Client: The target is a bacterial peptidase A2 domain-containing protein: MSHRFDLQERLIIVPVRLFGPAGDTIVRFALDTGASRTLVNTEVMVLLGYDLAMASDRIEVTTGSGIEFCVRLPVECLESVGRALERFPVLCHTLPPSAQIDGLLGLDFFRGCYLGIDLRNGEITVTP

The starting nanobody is: EVQLVESGGGLVQAGGSLRLSCVASGIDLEDHLTAWYRQPPGNERDWVATIYGSRYLQADSVKGRFTVSRDNAKNTLYLQMNSLEPEDTATYYCWDYKADIWGQGTLVTVSS

Backbone model:
């Protein structure tokens, strides 16, 4: 089964449904084969009821402004492009409001799958 | 060098109000995700409210009673607490996501 994306967007934008303690939401992610890990905007994680201050798994990230921490935690479920993963680890990172995306769907989401991207027809194929 | 300092706690009767402050030094709170947590006596820390940019979210247990705001000129986060209940008795902490630091806390005691 294929999933369409808008060829007029500068990025490959897909809907992602995220589940958390406070409910679920559908948000905009960029499919990013250059990202090894799936990243979710921290605001979305807080809205879903995740407690970022009490998370035990943190990763140091070096930026131009110095050293920052990035929380890694498993979301209850993440669904996109016909695939649903439970207890899926994501990185929580702040994104600027101007980015107009809520996260990056990285290679970790597609591990073990055939991923086909048809940039001519605006189609994504995912096969386990 | 990075510090968060809470103040404004105290003893208040049920139905009363308090305003808590969290003053930051060594970081600029304007673009930070920061939050209020509370630790009731003998219990774990519970999330109260989070502010990011111009928006904030709050726990259902304080919705409609607590308001979070930030004064960027003073680099200070506020928690306005109204209609206080004995269940609100706790040590209140502020926390910054980017720096992963806590303040020392300010005690709020709500008597019946």

Consultant: Every structure and outcome here is a computed prediction, not a measurement.

Client: Numbering each chain sequentially, should the binder swaps leucine 57 to valine and aspartate 100 to asparagine go into affinity maturation? Leu57, in CDR2, rests on target Val46 and Leu47; Asp100, in CDR3, forms a salt bridge with target Arg58.

Consultant: Yes, predicted binding improves, and this becomes the template. Val57 only grazes its partners, while Asn100 stays against Arg58 without the salt bridge. These contacts don't explain the gain.

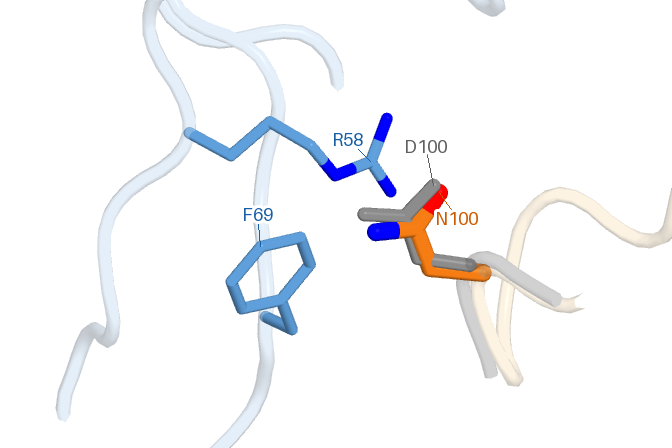
Aspartate 100 to asparagine near Arg58 and Phe69, with the old side chain gray, the new orange and target residues blue. Throughout, dashed lines are the polar contacts of just the one model drawn; some don't hold up in repeat predictions, and the text doesn't count them.

Client: Tell me if arginine 55 to isoleucine, tyrosine 97 to tryptophan and asparagine 100 to tyrosine compromise binding. Arg55 pairs with target Glu43, and Asn100 meets Arg58. Tyr97, in CDR3, nestles among target Thr42, Leu52, Val71 and Cys92, hydrogen-bonding to the backbone of the last two.

Consultant: Yes, predicted binding suffers badly. No reliable pose emerges, and any of the three could be responsible.

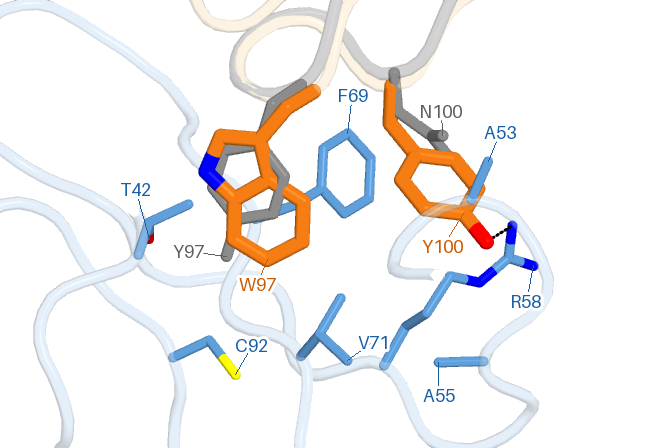
Tyrosine 97 to tryptophan and asparagine 100 to tyrosine near target Thr42, Arg58 and Val71.

Client: Are leucine 33 to serine and asparagine 100 to tyrosine likely to make the binder stickier? Leu33, in CDR1, touches target Thr42, and Asn100 touches Arg58.

Consultant: No, likely far less sticky. The binder's placement becomes uncertain; lost nonpolar contact at 33 or crowding at 100 might explain it.

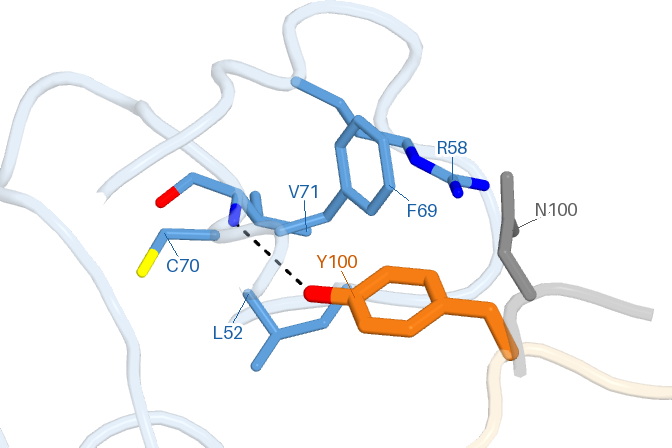
Asparagine 100 to tyrosine near target Arg58 and Phe69.

Client: Does binding survive tyrosine 97 to isoleucine intact? Tyr97 fills the target pocket of Thr42, Leu52, Val71 and Cys92.

Consultant: No, predicted binding weakens sharply. This swap alone leaves no dependable pose. Isoleucine is hydrophobic but lacks the ring and hydroxyl, so it presumably cannot combine tyrosine's fit with its hydrogen bonds.

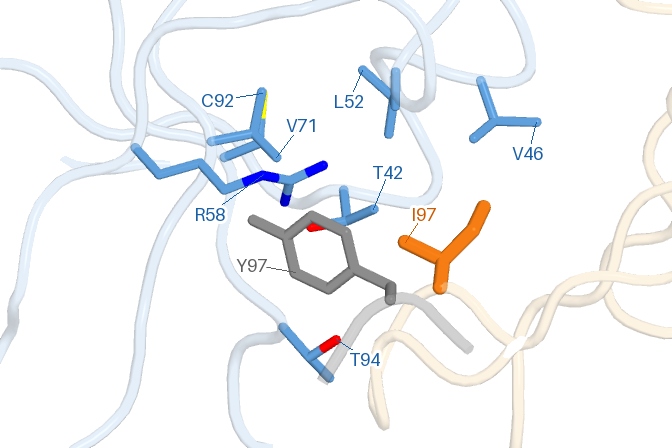
Tyrosine 97 to isoleucine near target Thr42, Leu52, Val71 and Cys92.

Client: Would leucine 33 to tryptophan, tryptophan 95 to valine and tyrosine 97 to glutamine damage the interface? Leu33 meets target Thr42, CDR3's Trp95 covers target Leu52 and Ala53, and Tyr97 occupies its pocket.

Consultant: Yes, binding likely suffers heavily. The complex is too uncertain to read. Losing Tyr97 could suffice, so this says little about the other swaps.

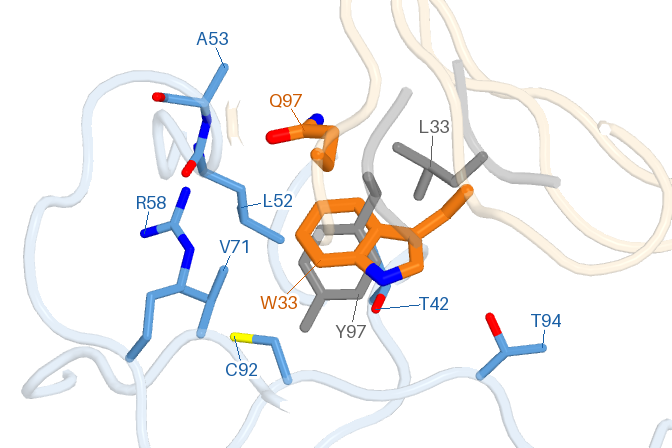
Tyrosine 97 to glutamine and leucine 33 to tryptophan near target Thr42, Leu52 and Val71.

Client: Should leucine 33 to aspartate and tyrosine 52 to glutamate go forward? Leu33 leans on target Thr42, and CDR2's Tyr52 on Glu43.

Consultant: No, they seem to undermine predicted binding severely. No convincing pose remains, perhaps because two new negative charges would sit near Glu43 and repel it.

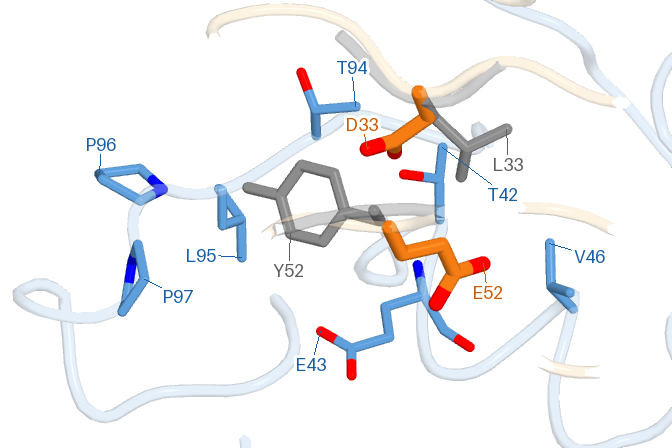
Tyrosine 52 to glutamate and leucine 33 to aspartate, overlaid on the earlier pose near target Thr42 and Glu43.

Client: Tell me if alanine 99 to lysine compromises binding. Ala99, in CDR3, makes no lasting target contact.

Consultant: It doesn't; predicted binding strengthens, giving a new template. Lys99 hydrogen-bonds to the backbone of target Ser65 and Ile67 and lies against Glu68. Binder Lys98 also picks up contact with Glu68 and a backbone-to-backbone hydrogen bond with target Phe69. The long, positive side chain probably reaches carbonyls that alanine cannot.

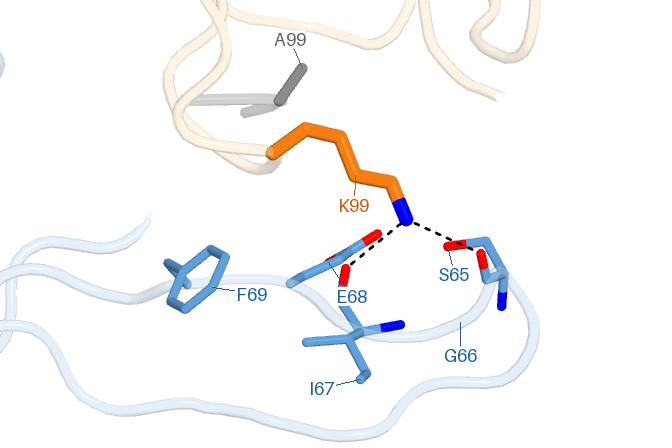
Alanine 99 to lysine near target Ser65, Ile67 and Glu68.

Client: Would tyrosine 97 to phenylalanine and lysine 99 to aspartate make it stickier? Both old residues bond to target backbone, Tyr97 at Val71 and Cys92, Lys99 at Ser65 and Ile67.

Consultant: No, likely much less sticky. The pose is unresolved. Phenylalanine lacks the hydroxyl and aspartate may repel target Glu68, but their effects can't be separated.

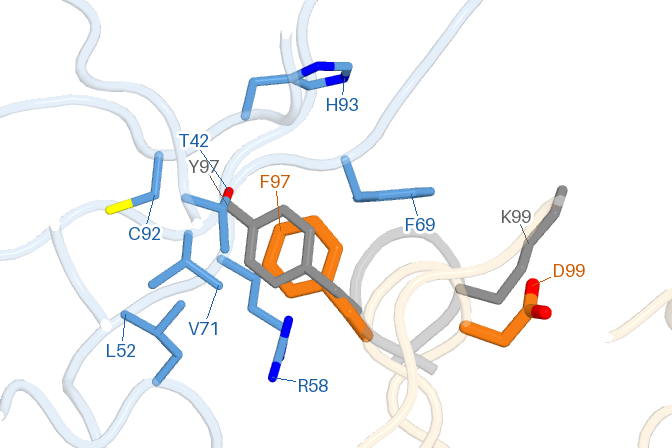
Tyrosine 97 to phenylalanine and lysine 99 to aspartate near target Phe69, Val71 and Cys92.

Client: Does binding survive tryptophan 95 to tyrosine? Trp95 lies over target Leu52 and Ala53.

Consultant: Yes, predicted binding is about unchanged, and the template keeps tryptophan. Tyr95 retains Ala53, loses Leu52 and hydrogen-bonds to target Arg58. Elsewhere, the binder gains contacts along the target's Glu43 helix, but Arg55 loses its salt bridge and Tyr97 releases Val71. The changes apparently cancel.

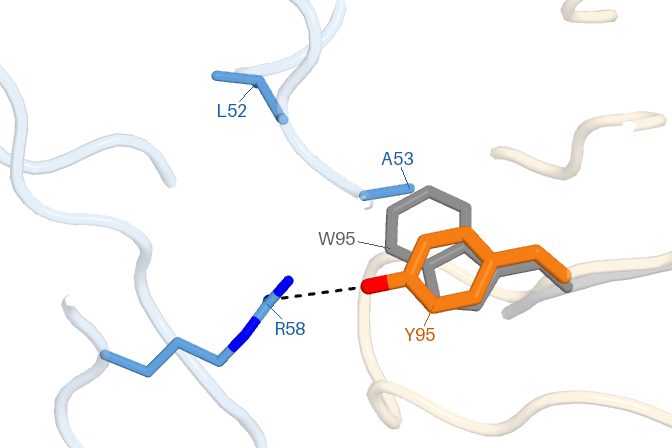
Tryptophan 95 to tyrosine near target Leu52, Ala53 and Arg58.

Client: Can you tell me whether leucine 33 to asparagine and threonine 50 to serine damage the interface? Leu33 contacts target Thr42, and CDR2's Thr50 contacts Val46.

Consultant: Yes, binding likely suffers. Asn33 hydrogen-bonds to Thr42, but Ser50 hardly reaches Val46. The new bond may not repay the lost nonpolar packing.

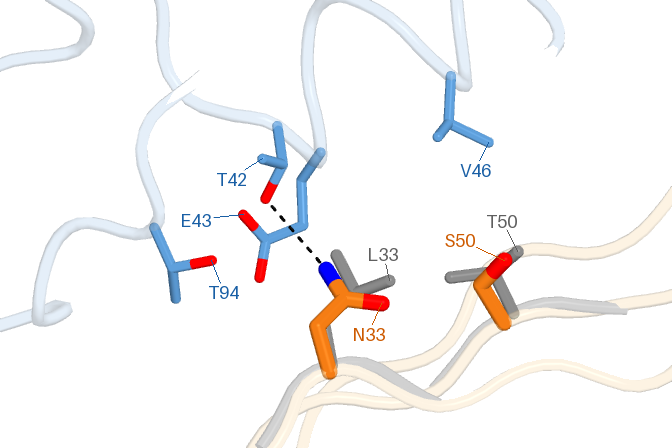
Leucine 33 to asparagine and threonine 50 to serine near target Thr42 and Val46.

Client: Should threonine 50 to lysine, tyrosine 52 to arginine and asparagine 100 to phenylalanine advance? Thr50 meets target Val46. Tyr52 now touches target Glu43 and Thr94 and bonds to Leu95's backbone, while Asn100 touches Arg58 and Phe69.

Consultant: No, predicted binding falls steeply. Without a trustworthy pose, I can only suspect the charge beside nonpolar Val46 or the bulk at 100.

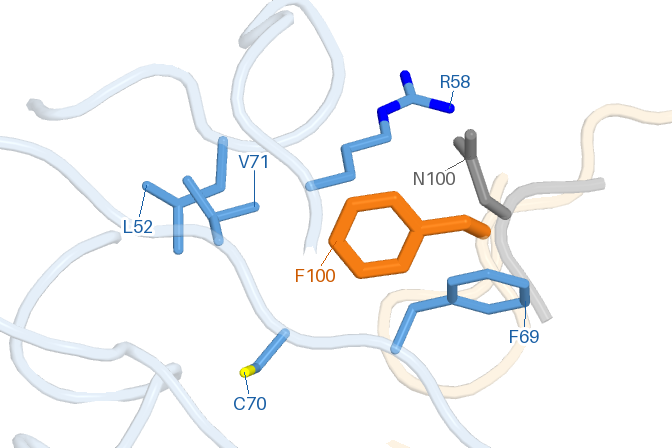
Asparagine 100 to phenylalanine near target Arg58 and Phe69.

Client: Tell me if lysine 98 to arginine and lysine 99 to histidine compromise binding. Both lysines touch target Glu68; Lys98 bonds to Phe69's backbone, Lys99 to that of Ser65 and Ile67.

Consultant: Yes, predicted binding is weaker. Arg98 preserves its contacts, and binder Tyr52 gains target Leu47, but His99 loses the hydrogen bonds and merely brushes the target. Shorter, mostly neutral histidine is the likelier cause.

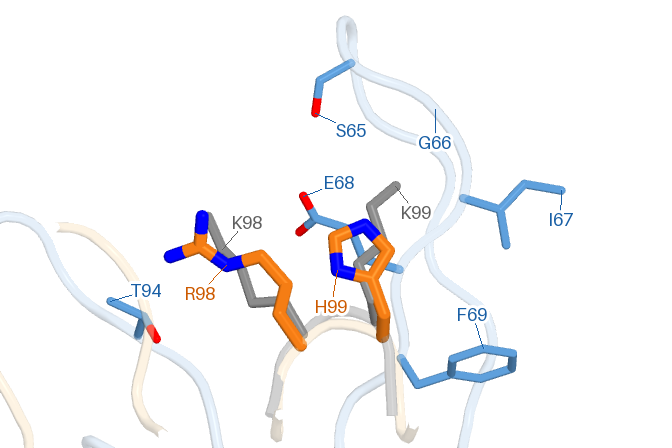
Lysine 99 to histidine and lysine 98 to arginine near target Ser65, Ile67 and Glu68.

Client: Are tyrosine 52 to valine and valine 57 to phenylalanine likely to make it stickier? Tyr52 engages target Glu43, Thr94 and Leu95; Val57 touches Leu47.

Consultant: Yes, likely stickier, and this becomes the template. Val52 keeps only Glu43, while Phe57 spans target Val46 and Leu47. The ring may cover that hydrophobic patch better, though neither swap is isolated.

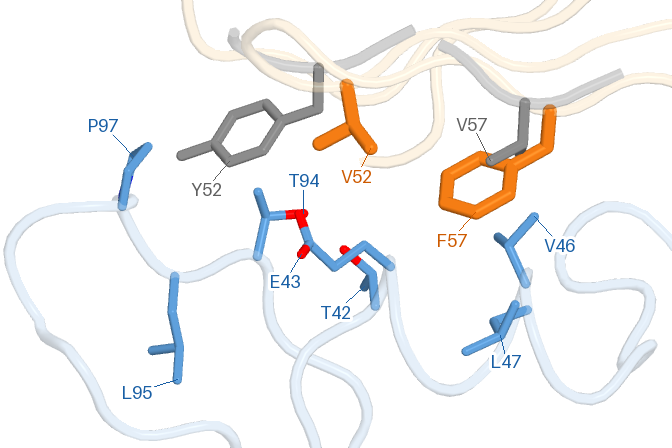
Tyrosine 52 to valine and valine 57 to phenylalanine near target Glu43, Val46 and Leu47.

Client: Does binding survive arginine 55 to lysine and phenylalanine 57 to valine intact? Arg55 forms the salt bridge with target Glu43, and Phe57 covers Val46 and Leu47.

Consultant: No, it weakens in the prediction. Lys55 has no stable partner, and Val57 keeps only Leu47. Either loss could contribute.

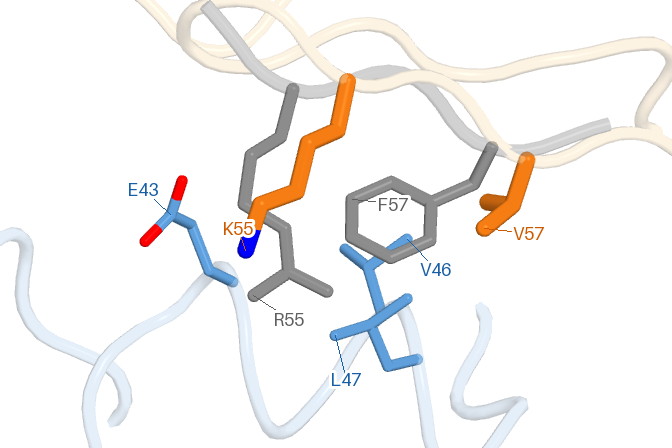
Phenylalanine 57 to valine and arginine 55 to lysine near target Glu43, Val46 and Leu47.

Client: Would leucine 33 to isoleucine and tyrosine 97 to aspartate damage the interface? Both old residues touch target Thr42, and Tyr97 also holds Leu52, Val71 and Cys92.

Consultant: Yes, binding likely suffers greatly. Ile33 keeps Thr42 and binder Val52 gains target Val46, but Asp97 only skims its surroundings, without the hydrogen bonds. A short, charged side chain probably suits this largely nonpolar pocket poorly.

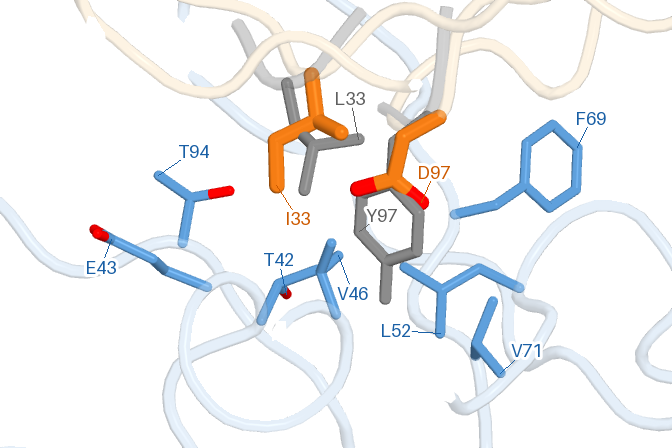
Tyrosine 97 to aspartate and leucine 33 to isoleucine near target Thr42, Leu52 and Val71.

Client: Should aspartate 28 to asparagine, glycine 53 to asparagine and arginine 55 to lysine go forward? Asp28 and Gly53 have no persistent target contacts; Arg55 pairs with Glu43.

Consultant: Yes, they seem to boost predicted binding and give the new template. Asn28 stays uninvolved. Asn53, in CDR2, hydrogen-bonds to target Leu95's backbone and rests on Pro97, a plausible but unisolated source of the gain. Lys55 now makes the Glu43 salt bridge, so its behavior seems to depend on its neighbors.

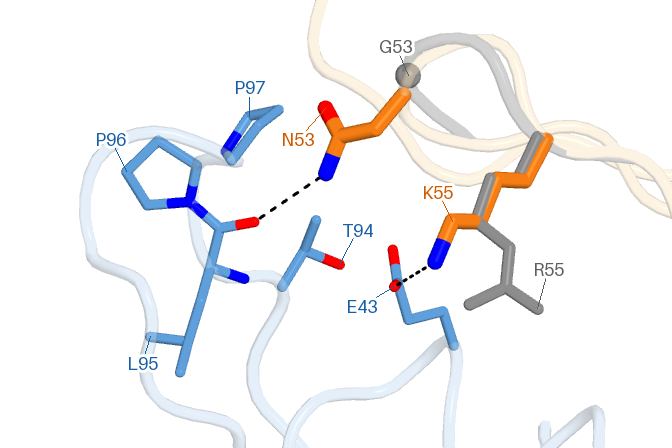
Glycine 53 to asparagine and arginine 55 to lysine near target Glu43, Leu95 and Pro97.

Client: Tell me if tyrosine 97 to arginine compromises binding. Tyr97 still sits among target Thr42, Leu52, Val71 and Cys92.

Consultant: Yes, predicted binding is severely compromised. No credible pose survives. Arginine can donate hydrogen bonds, but its charge and shape probably misfit the pocket.

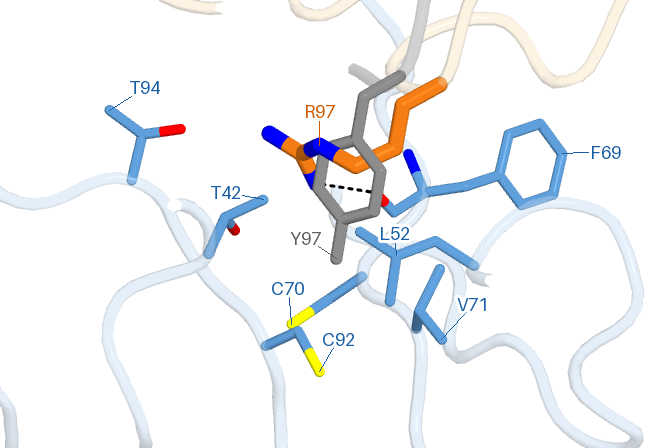
Tyrosine 97 to arginine near target Thr42, Leu52, Val71 and Cys92.

Client: Which design is best overall?

Consultant: The template from trial 16, carrying Asn28, Val52, Asn53, Lys55, Phe57, Lys99 and Asn100. Its interface is confidently modelled, and it is predicted to bind far better than the start: EVQLVESGGGLVQAGGSLRLSCVASGINLEDHLTAWYRQPPGNERDWVATIVNSKYFQADSVKGRFTVSRDNAKNTLYLQMNSLEPEDTATYYCWDYKKNIWGQGTLVTVSS

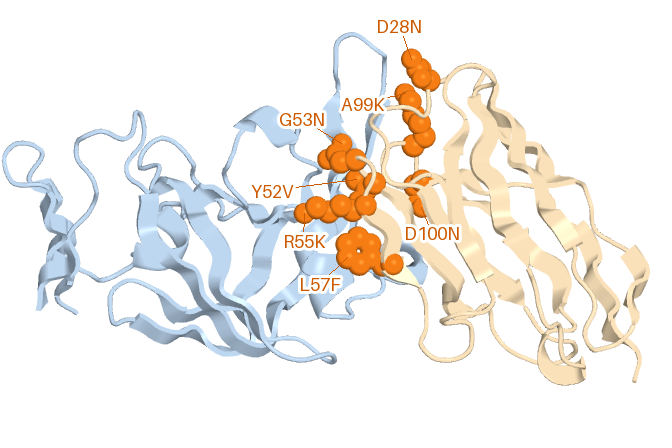
The final complex, target pale blue and binder pale orange, with side chains that differ from the start as orange spheres.

Client: What does this target want from a binder?

Consultant: The predictions favor tyrosine at binder position 97 above all, filling the pocket and bonding to the backbone of target Val71 and Cys92. They favor lysine at 99 for the backbone around target Ser65 and Ile67, and accept either tryptophan or tyrosine at 95.

With less certainty, since these swaps come in groups, they favor Phe57 and Thr50 over the target's Val46 and Leu47 patch, Leu33 on Thr42, a positive residue at 55 facing Glu43, and Asn53 beside Leu95. Binder framework residues Tyr37, Arg45 and Trp102 contact the target between Asp51 and Met54, but are never varied.

The predictions argue against replacing Tyr97 and, more tentatively, against acids near target Glu43 or Glu68, small polar residues at binder 33 and aromatic rings at binder 100.